Q: Which surface of the target, an acetyltransferase, does this 70-residue minibinder cover? These are the two sequences.
Target acetyltransferase: MNIRLANKNDAAVLVAIYAPYVEKTAITFEYDVPSMEEFSGRIEKTLERYPYLVAEEEGVILGYAYASTYYGREAYNWAVELSVYVADENRGRGIGKQLYDKLEEILEQQGFVHFLACIALPNDASISFHKKRGYQQVAHFPKIGYKFGCWYDTVWLQKSLDKPARPIKLFKDMNVESEW
Starting binder: GKFSEEEKEELREEIEMLREAIAKLNEIVAEILNSPDPDSPETKKKKEQAIIEMIRIQRLMHSIRRRLRQ

Modelled complex:
């Protein structure tokens, strides 16, 4: 298994992983599966500031993870949200751990201090995964999302590094290809 | 190698997922072939959905092959 950077040409494969989550679950609050073109644009935009990673085995992408802006005001610049999606048939193989190990490593190198995960309930697997990595629940928003005719709670889990505020390096300005 | 009961059930589940993906692909392709306008935004969306199901089938076949090689 290999962890590498995503690129815009991965869009079809990543949409194929994401689509069942959109169509069958409340794990994402998105209602409609994005087009391949839209998803390609999301990958490119993310890579300007944040890592976007895929786990690959024998040319087959098994899962992906990326970071995104928590909130736009400058005081939040050291906070970042992490997201991971693993194809159904590949769960339980440590793919999420390998993706998050690399994702968190890159984010620390960029200068980020606060790692956040937003989890729609119920999702004991995701909560357990994050808690094992040192995240702690810091917020609970009752019935904040609506999908499938139902209201869903979200919880926020946070892991904070013991580091000072440092200038943030944009992902595009890092030479991460030589490190992967 | 011999398969545990858990491994057998996981393989059966993945084979059922593969059957469902193939059935969904057949439905999408039938809709595309019956389309009055092959260049419409609606038909373009169905073509993307078909590609997505083909990719899912490929992923499921890889997973099944991996389990059989143990």
């Amino acid at each position: 298994m290999n962890i590498r950077l995503a690129n815009k040409n991965d869009a079809a494969v990543l949409v194929a992983i994401y689509a069942p989550y959109v169509e069958k679950t409340a794990i994402t609050f998105e209602y409609d599966v994005p087009s391949m073109e839209e998803f390609s644009g999301r990958i490119e935009k993310t890579l300007e500031r944040y890592p976007y990673l895929v786990a690959e085995e024998e040319g087959v992408i098994l899962g992906y993870a990326y970071a995104s802006t928590y909130y736009g005001r400058e005081a939040y610049n050291w906070a970042v949200e992490l997201s991971v999606y693993v194809a159904d048939e590949n769960r339980g193989r440590g793919i999420g751990k390998q993706l998050y190990d690399k994702l968190e490593e890159i984010l620390e190198q960029q200068g980020f201090v606060h790692f956040l995960a937003c989890i729609a309930l119920p999702n004991d697997a995701s909560i357990s995964f994050h808690k094992k990595r040192g995240y702690q629940q810091v917020a609970h928003f009752p019935k904040i999302g609506y999908k499938f005719g139902c209201w869903y709670d979200t919880v926020w889990l946070q892991k904070s590094l013991d580091k000072p505020a440092r200038p943030i390096k944009l992902f595009k300005d890092m030479n991460v290809e030589s490190e992967w | 190698g011999k398969f545990s009961e858990e491994e057998k059930e996981e393989l059966r589940e993945e084979i059922e997922m593969l059957r469902e993906a193939i059935a969904k692909l057949n439905e999408i392709v039938a809709e595309i072939l019956n389309s009055p306008d092959p260049d419409s935004p609606e038909t373009k969306k169905k073509k993307e959905q078909a590609i997505i199901e083909m990719i899912r089938i490929q992923r499921l076949m890889h997973s099944i092959r991996r389990r059989l090689r143990q």

A: The binder lies mainly along one target helix, touching Ala12, Val13, Val15, Ala16, Glu23 and Lys24, and also reaches Met36, the strand around Glu57 to Val60, and the loop from Ala87 to Arg93. That surface mixes small greasy residues with several acids. Most contacts come from the binder's second helix: Ile51, Ile52 and Ile55 sit against the greasy part, while Arg59 and Arg69 pair with target Glu89 and Glu58. From the first helix, binder Lys24 pairs with target Glu23. All of this is computed: both the structures and the verdicts on binding come from predictions, not from measurements.

Q: The starting binder is the first reference. One design puts tyrosine in place of Arg56 and phenylalanine in place of His62, both in the second helix. How does it fare?

A: It is predicted to diminish binding greatly. In the reference, binder Arg56 sits near target Lys24, a like charge, while His62 hydrogen-bonds with target Glu57 and packs against Glu58 and Val60. The model finds no dependable placement for the new version, so its contacts cannot explain the loss, and the two mutations cannot be told apart. The reference stays.

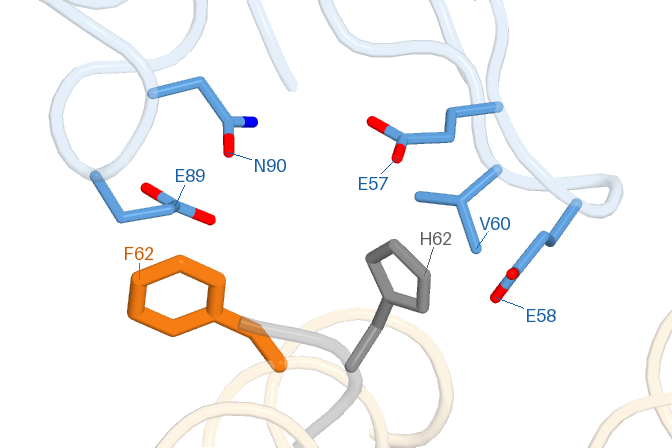
Phenylalanine (orange) in place of binder His62 (gray), with target residues Glu57, Glu58, Val60, Glu89 and Asn90 in blue. Dashes in these pictures mark polar contacts in a single prediction; the text goes by what most predictions agree on, which may be fewer bonds.

Q: What about tyrosine in place of Arg56 alone?

A: The modelled interaction again gets much weaker, so this mutation is enough by itself to cause a large predicted loss. That is surprising on charge alone, since removing an arginine near target Lys24 should ease repulsion. With no reliable pose for Tyr56, the contacts leave the result unexplained. Arg56 remains in the reference.

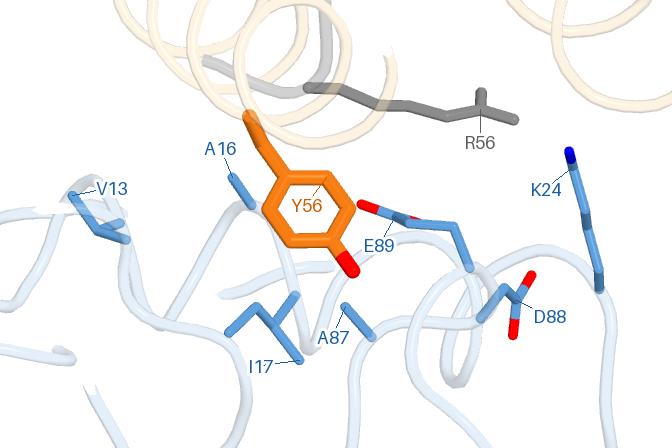
Tyrosine in place of binder Arg56, laid onto the earlier design's pose, near target residues Val13, Ala16, Ile17, Lys24, Ala87, Asp88 and Glu89.

Q: Further along the same helix, threonine in place of Ser63?

A: Predicted binding is improved, and Thr63 joins the reference. Ser63 packs against target Glu89; Thr63 keeps that contact and adds a hydrogen bond with Asn90. Threonine retains serine's hydroxyl and brings an extra methyl group, which probably helps it fill the space here. Nearby, binder Met17 now packs on Glu89, Arg59 reaches Leu62, and Arg66 forms a salt bridge with Glu57.

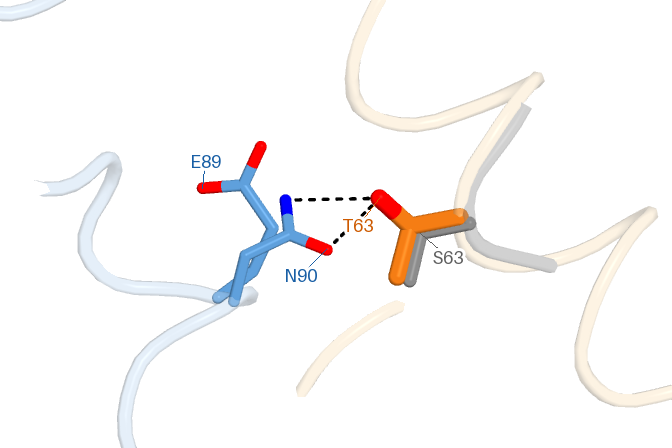
Threonine in place of binder Ser63, beside target residues Glu89 and Asn90.

Q: Now tyrosine in place of Glu48 together with asparagine in place of Leu60, both in the second helix?

A: This design is much less likely to bind, by the model. Glu48's side chain hydrogen-bonds to the backbone of target Met36 and also packs on that residue, while Leu60 packs against Glu89. No trustworthy pose emerges for the double change. Losing a greasy side chain at 60 and an acid at 48 may both matter, but this design cannot separate them. Neither is kept.

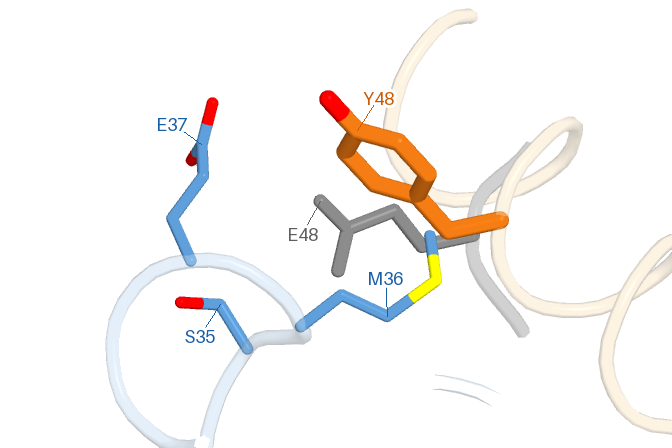
Tyrosine in place of binder Glu48, near target residues Ser35, Met36 and Glu37.

Q: Lysine in place of Arg59 keeps the positive charge. What happens?

A: It is predicted to destabilize the complex severely. Arg59 does two jobs in the reference: it forms a salt bridge with target Glu89 and packs on Val60, Leu62 and Ala87. Lysine could in principle still pair with the acid, so charge alone seems not to be enough; arginine's larger head group may suit the double role better. That is only an inference, because Lys59 has no dependable pose. Arg59 stays.

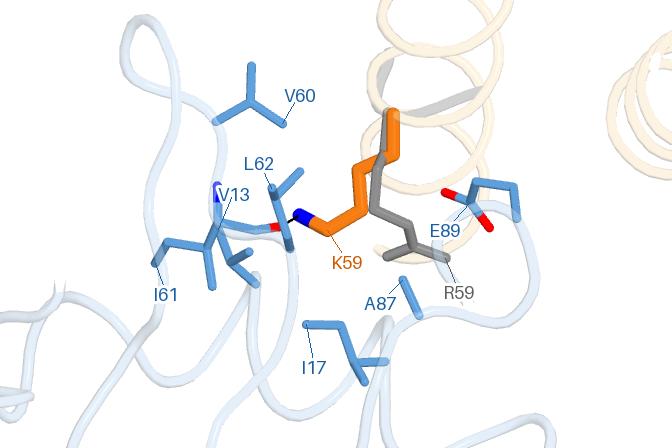
Lysine in place of binder Arg59, among target residues Val13, Ile17, Val60, Ile61, Leu62, Ala87 and Glu89.

Q: And arginine in place of Leu60, tested alone?

A: Predicted binding is greatly reduced. Leu60's packing on target Glu89 disappears, and Arg60 makes only slight contact with Asp88, despite the opposite charges. Swapping a greasy side chain for a charged one probably costs more than it returns. Contacts elsewhere fade too: Met17 leaves Glu89, Arg59 leaves Leu62, and Thr63 loses its bond with Asn90, though Arg56 now packs on Pro20. The reference is unchanged.

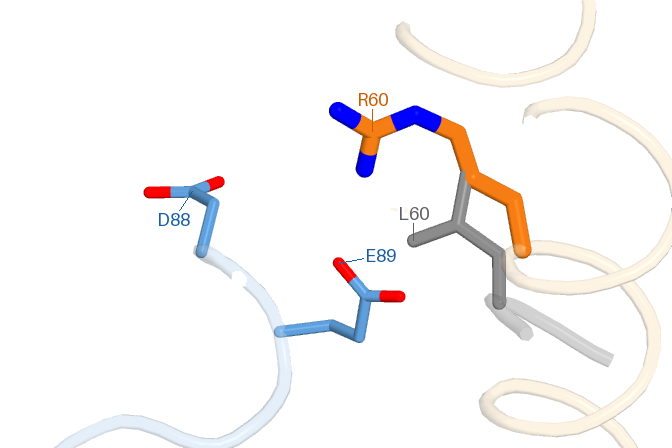
Arginine in place of binder Leu60, near target residues Asp88 and Glu89.

Q: Consider glutamate in place of Ile55 with phenylalanine in place of Arg65, again in the second helix.

A: By the model, the interaction becomes far weaker. Ile55 packs against target Ala12, Val13 and Ala16, a greasy patch where a charged glutamate would likely be a poor fit. Arg65 forms a salt bridge with Glu58 that phenylalanine, having no charge, cannot make. Either loss could contribute, and without a reliable pose their shares stay unknown. Both original residues remain.

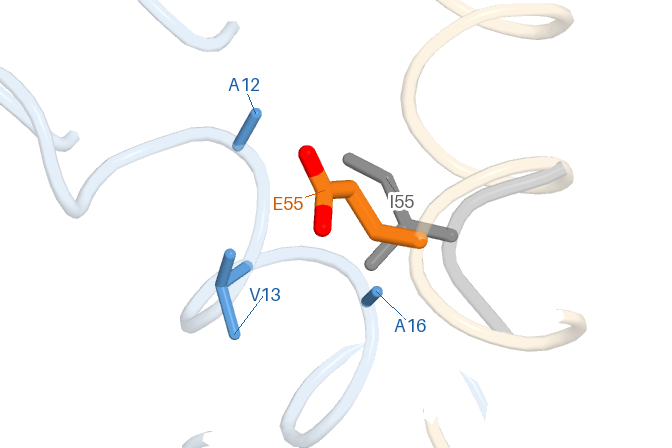
Glutamate in place of binder Ile55, facing target residues Ala12, Val13 and Ala16.

Q: Next, histidine in place of Arg59 and asparagine in place of Arg66?

A: The design is predicted to bind much less well than the reference. His59 still packs on target Ile17, Val60 and Glu89, and its side chain hydrogen-bonds to the backbone of Ile61, but the salt bridge with Glu89 is gone. Asn66 exchanges a salt bridge with Glu57 for a hydrogen bond. Weaker positive charge beside these acids is a plausible cause, though the two mutations are not separated. Binder Lys24 also loses its pairing with Glu23. Nothing carries forward.

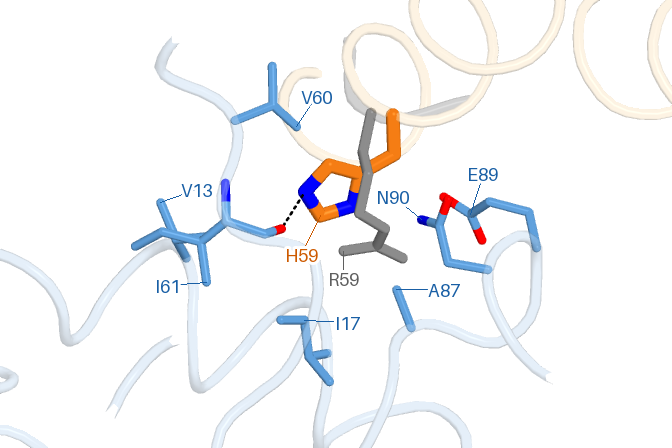
Histidine in place of binder Arg59, among target residues Val13, Ile17, Val60, Ile61, Ala87, Glu89 and Asn90.

Q: Valine in place of Ile52, with phenylalanine in place of His62?

A: This pair is predicted to boost binding, and both mutations enter the reference. Val52 still packs on target Val15 and Ala16 but gives up Met36. Phe62 loses histidine's hydrogen bond with Glu57, yet keeps packing on Glu57, Glu58 and Val60 and adds Leu62. A larger greasy ring may suit Val60 and Leu62 better, but the design does not show which mutation brings the gain. Arg59 also bonds to the backbone of Ala16, and Arg66 to Asn90.

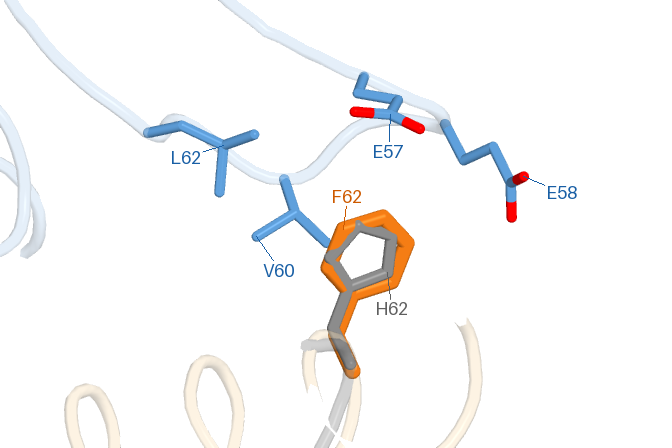
Phenylalanine in place of binder His62, with target residues Glu57, Glu58, Val60 and Leu62.

Q: The reference now holds Val52, Phe62 and Thr63. In the first helix, what does arginine in place of Lys24 do?

A: It makes binding less likely, by the model. Binder Lys24 forms a salt bridge with target Glu23; Arg24 loses it and ends up near the target's own Lys24, a like charge. Repulsion there is a reasonable explanation, even though arginine could in principle pair with the same acid. Arg59 also loses its bond to the backbone of Ala16. Lysine stays.

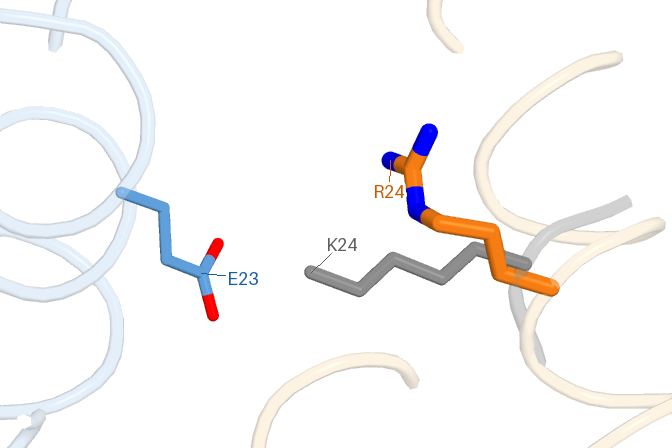
Arginine in place of binder Lys24, near target Glu23.

Q: Does the picture differ with arginine in place of Glu13 as well as arginine in place of Lys24?

A: Predicted binding is still reduced. Glu13 has no steady contact with the target, whereas Arg13 gains a salt bridge with Asp88. That new pairing does not make up the deficit: Arg24 again loses Glu23 and sits near target Lys24, consistent with the same repulsion. The reference keeps Glu13 and Lys24.

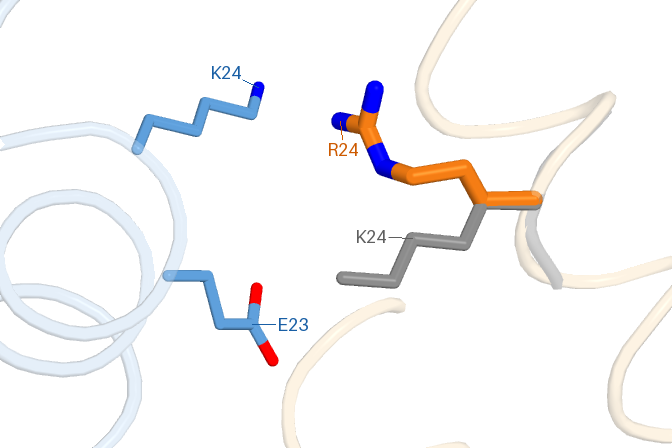
Arginine in place of binder Lys24 in the design that also changes Glu13, with target residues Glu23 and Lys24.

Q: And aspartate in place of Glu10, in the same helix?

A: Predicted binding is essentially unchanged. Neither side chain makes a steady contact with the target, and both carry a negative charge, so a small effect is unsurprising. The reference keeps Glu10.

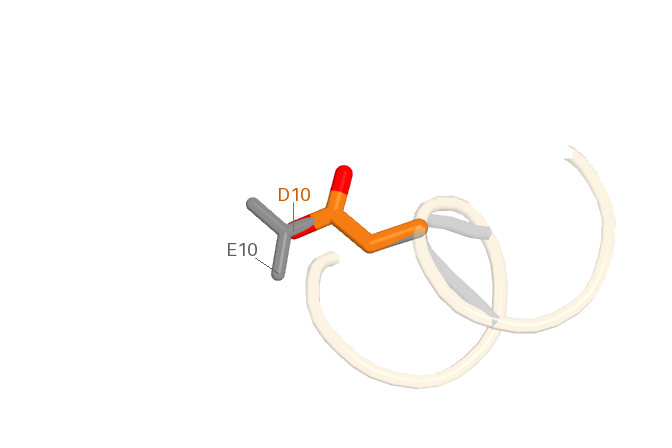
Aspartate in place of binder Glu10, with no target residue close enough to draw.

Q: Alanine in place of Glu16, plus tyrosine in place of Arg56?

A: The model expects a much weaker complex. Glu16 has no steady target contact in the reference, and Tyr56 also accompanies a large predicted loss when it is the only change. That makes Tyr56 a sufficient cause, though alanine's own effect is not isolated. Once more there is no dependable pose to show why, and both original residues stay.

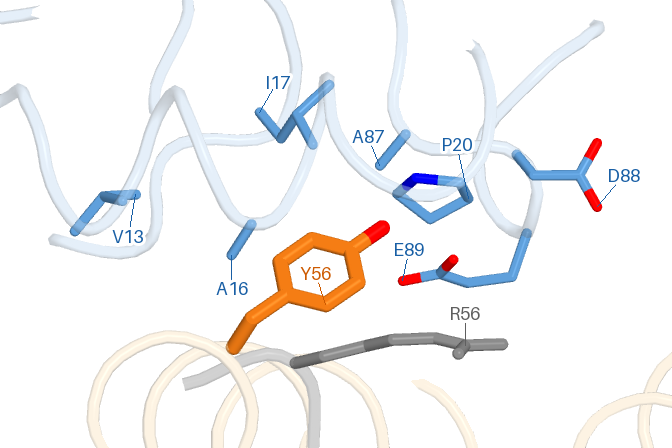
Tyrosine in place of binder Arg56, laid onto the earlier design's pose, near target residues Val13, Ala16, Ile17, Pro20, Ala87, Asp88 and Glu89.

Q: What follows from threonine in place of Ser4, in the loop at the start of the chain?

A: No real change in predicted binding follows. Position 4 has no steady contact with the target before or after, and the two side chains are chemically similar. Ser4 is retained.

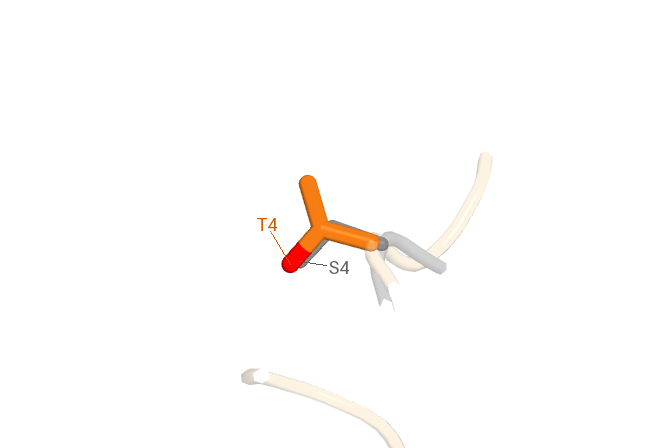
Threonine in place of binder Ser4, with no target residue close enough to draw.

Q: Valine in place of Glu14 in the first helix, and lysine in place of Arg66 in the second?

A: Together they are predicted to stabilize the complex, and both are carried forward. Position 14 only grazes target Glu89 either way. Arg66 pairs with Glu57 and bonds with Asn90 but sits close to Arg93, a like charge; Lys66 pairs with both Glu57 and Glu58. Less crowding of positive charge near Arg93 may help, though credit cannot be divided between the mutations. Binder Glu10 now forms a salt bridge with Arg93, and Arg67 packs on it.

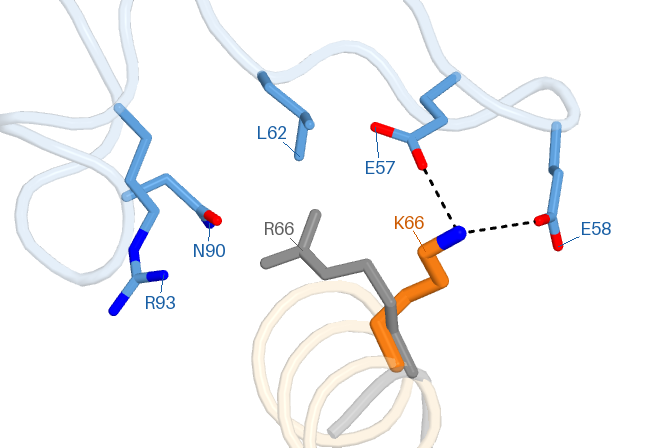
Lysine in place of binder Arg66, with target residues Glu57, Glu58, Leu62, Asn90 and Arg93.

Q: With Val14 and Lys66 added to the reference, what about glutamate in place of Lys24 and leucine in place of Phe62?

A: The modelled interaction gets weaker. Glu24 cannot make the salt bridge with target Glu23, having the same charge. Leu62 keeps only a slight contact with Val60, where Phe62 packs on Glu57, Glu58, Val60 and Leu62; its smaller, non-aromatic side chain may cover less. Arg59 loses its packing on Val60 and Leu62, and Thr63 its bond with Asn90. Val14 and Met17 gain contacts with Glu89 and Asp88, without rescuing the design. The mutations' separate costs are unknown, and neither is kept.

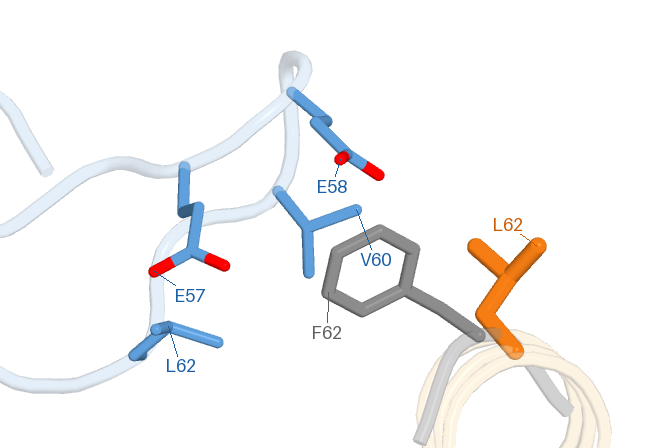
Leucine in place of binder Phe62, with target residues Glu57, Glu58, Val60 and Leu62.

Q: Asparagine in place of Asp39, in the loop between the helices, and isoleucine in place of Val52?

A: The model sees no meaningful difference. Position 39 has no steady target contact. Ile52 packs on Ala12, Val15, Ala16 and Met36, more than Val52 does, but binder Ile51 loses Met36, so one change may offset the other. The reference keeps Asp39 and Val52.

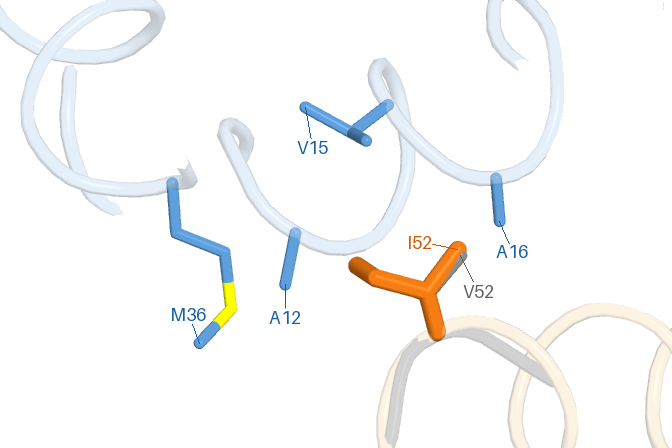
Isoleucine in place of binder Val52, with target residues Ala12, Val15, Ala16 and Met36.

Q: Glutamine in place of Ala30, at the first helix, with glycine in place of Ser40, in the loop?

A: Predicted binding holds level. Neither position has a steady contact with the target in either version, which fits the lack of effect. Both original residues stay.

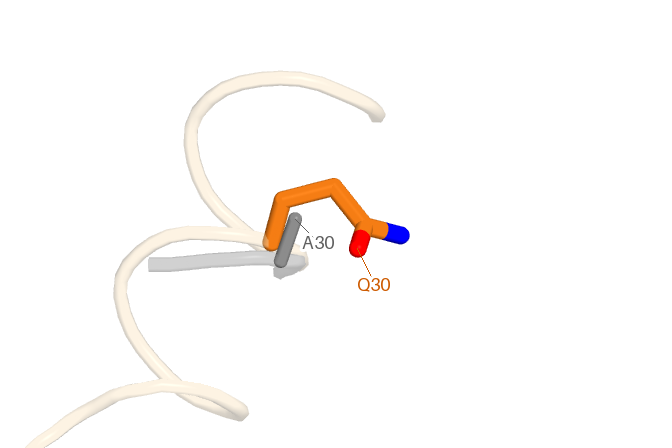
Glutamine in place of binder Ala30, with no target residue close enough to draw.

Q: Which design is the overall best, then?

A: It is the reference carrying Val14, Val52, Phe62, Thr63 and Lys66, and it is predicted to bind much better than the starting binder.
Best design: GKFSEEEKEELREVIEMLREAIAKLNEIVAEILNSPDPDSPETKKKKEQAIVEMIRIQRLMFTIRKRLRQ

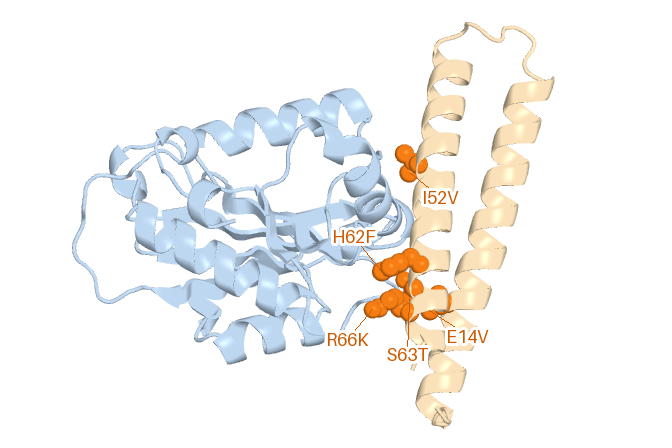
The whole final complex, with the target in pale blue, the binder in pale orange, and the side chains that differ from the start as orange spheres.

Q: What does this target want from a binder?

A: The predictions favor a second helix that is greasy where it meets the target helix and positive where it meets the acids. Binder Ile51, Val52 and Ile55 cover Ala12 to Ala16 and Met36; valine and isoleucine look nearly interchangeable at 52, while glutamate at 55 accompanies a large loss, though Phe65 is present too. Position 60 favors leucine: arginine alone fares far worse, and asparagine does as well alongside Tyr48. Keeping Glu48, which bonds to the backbone of Met36, is therefore the cautious choice.

Arg59 should both pair with Glu89 and pack on its greasy neighbors. Lysine fails there in the model, as does histidine in company with Asn66. Phe62 and Lys66 appear in improved designs, but each arrives with a partner, so their individual value remains open. Thr63 has clearer support, having been tested alone. In the first helix, Lys24 is favored for its pairing with Glu23. Tyrosine at 56 is best avoided, for reasons the contacts do not reveal. Positions 4, 30, 39 and 40, away from the target, seem tolerant of the changes tried. Position 10 looks tolerant too, but aspartate was tested there before Glu10 paired with Arg93.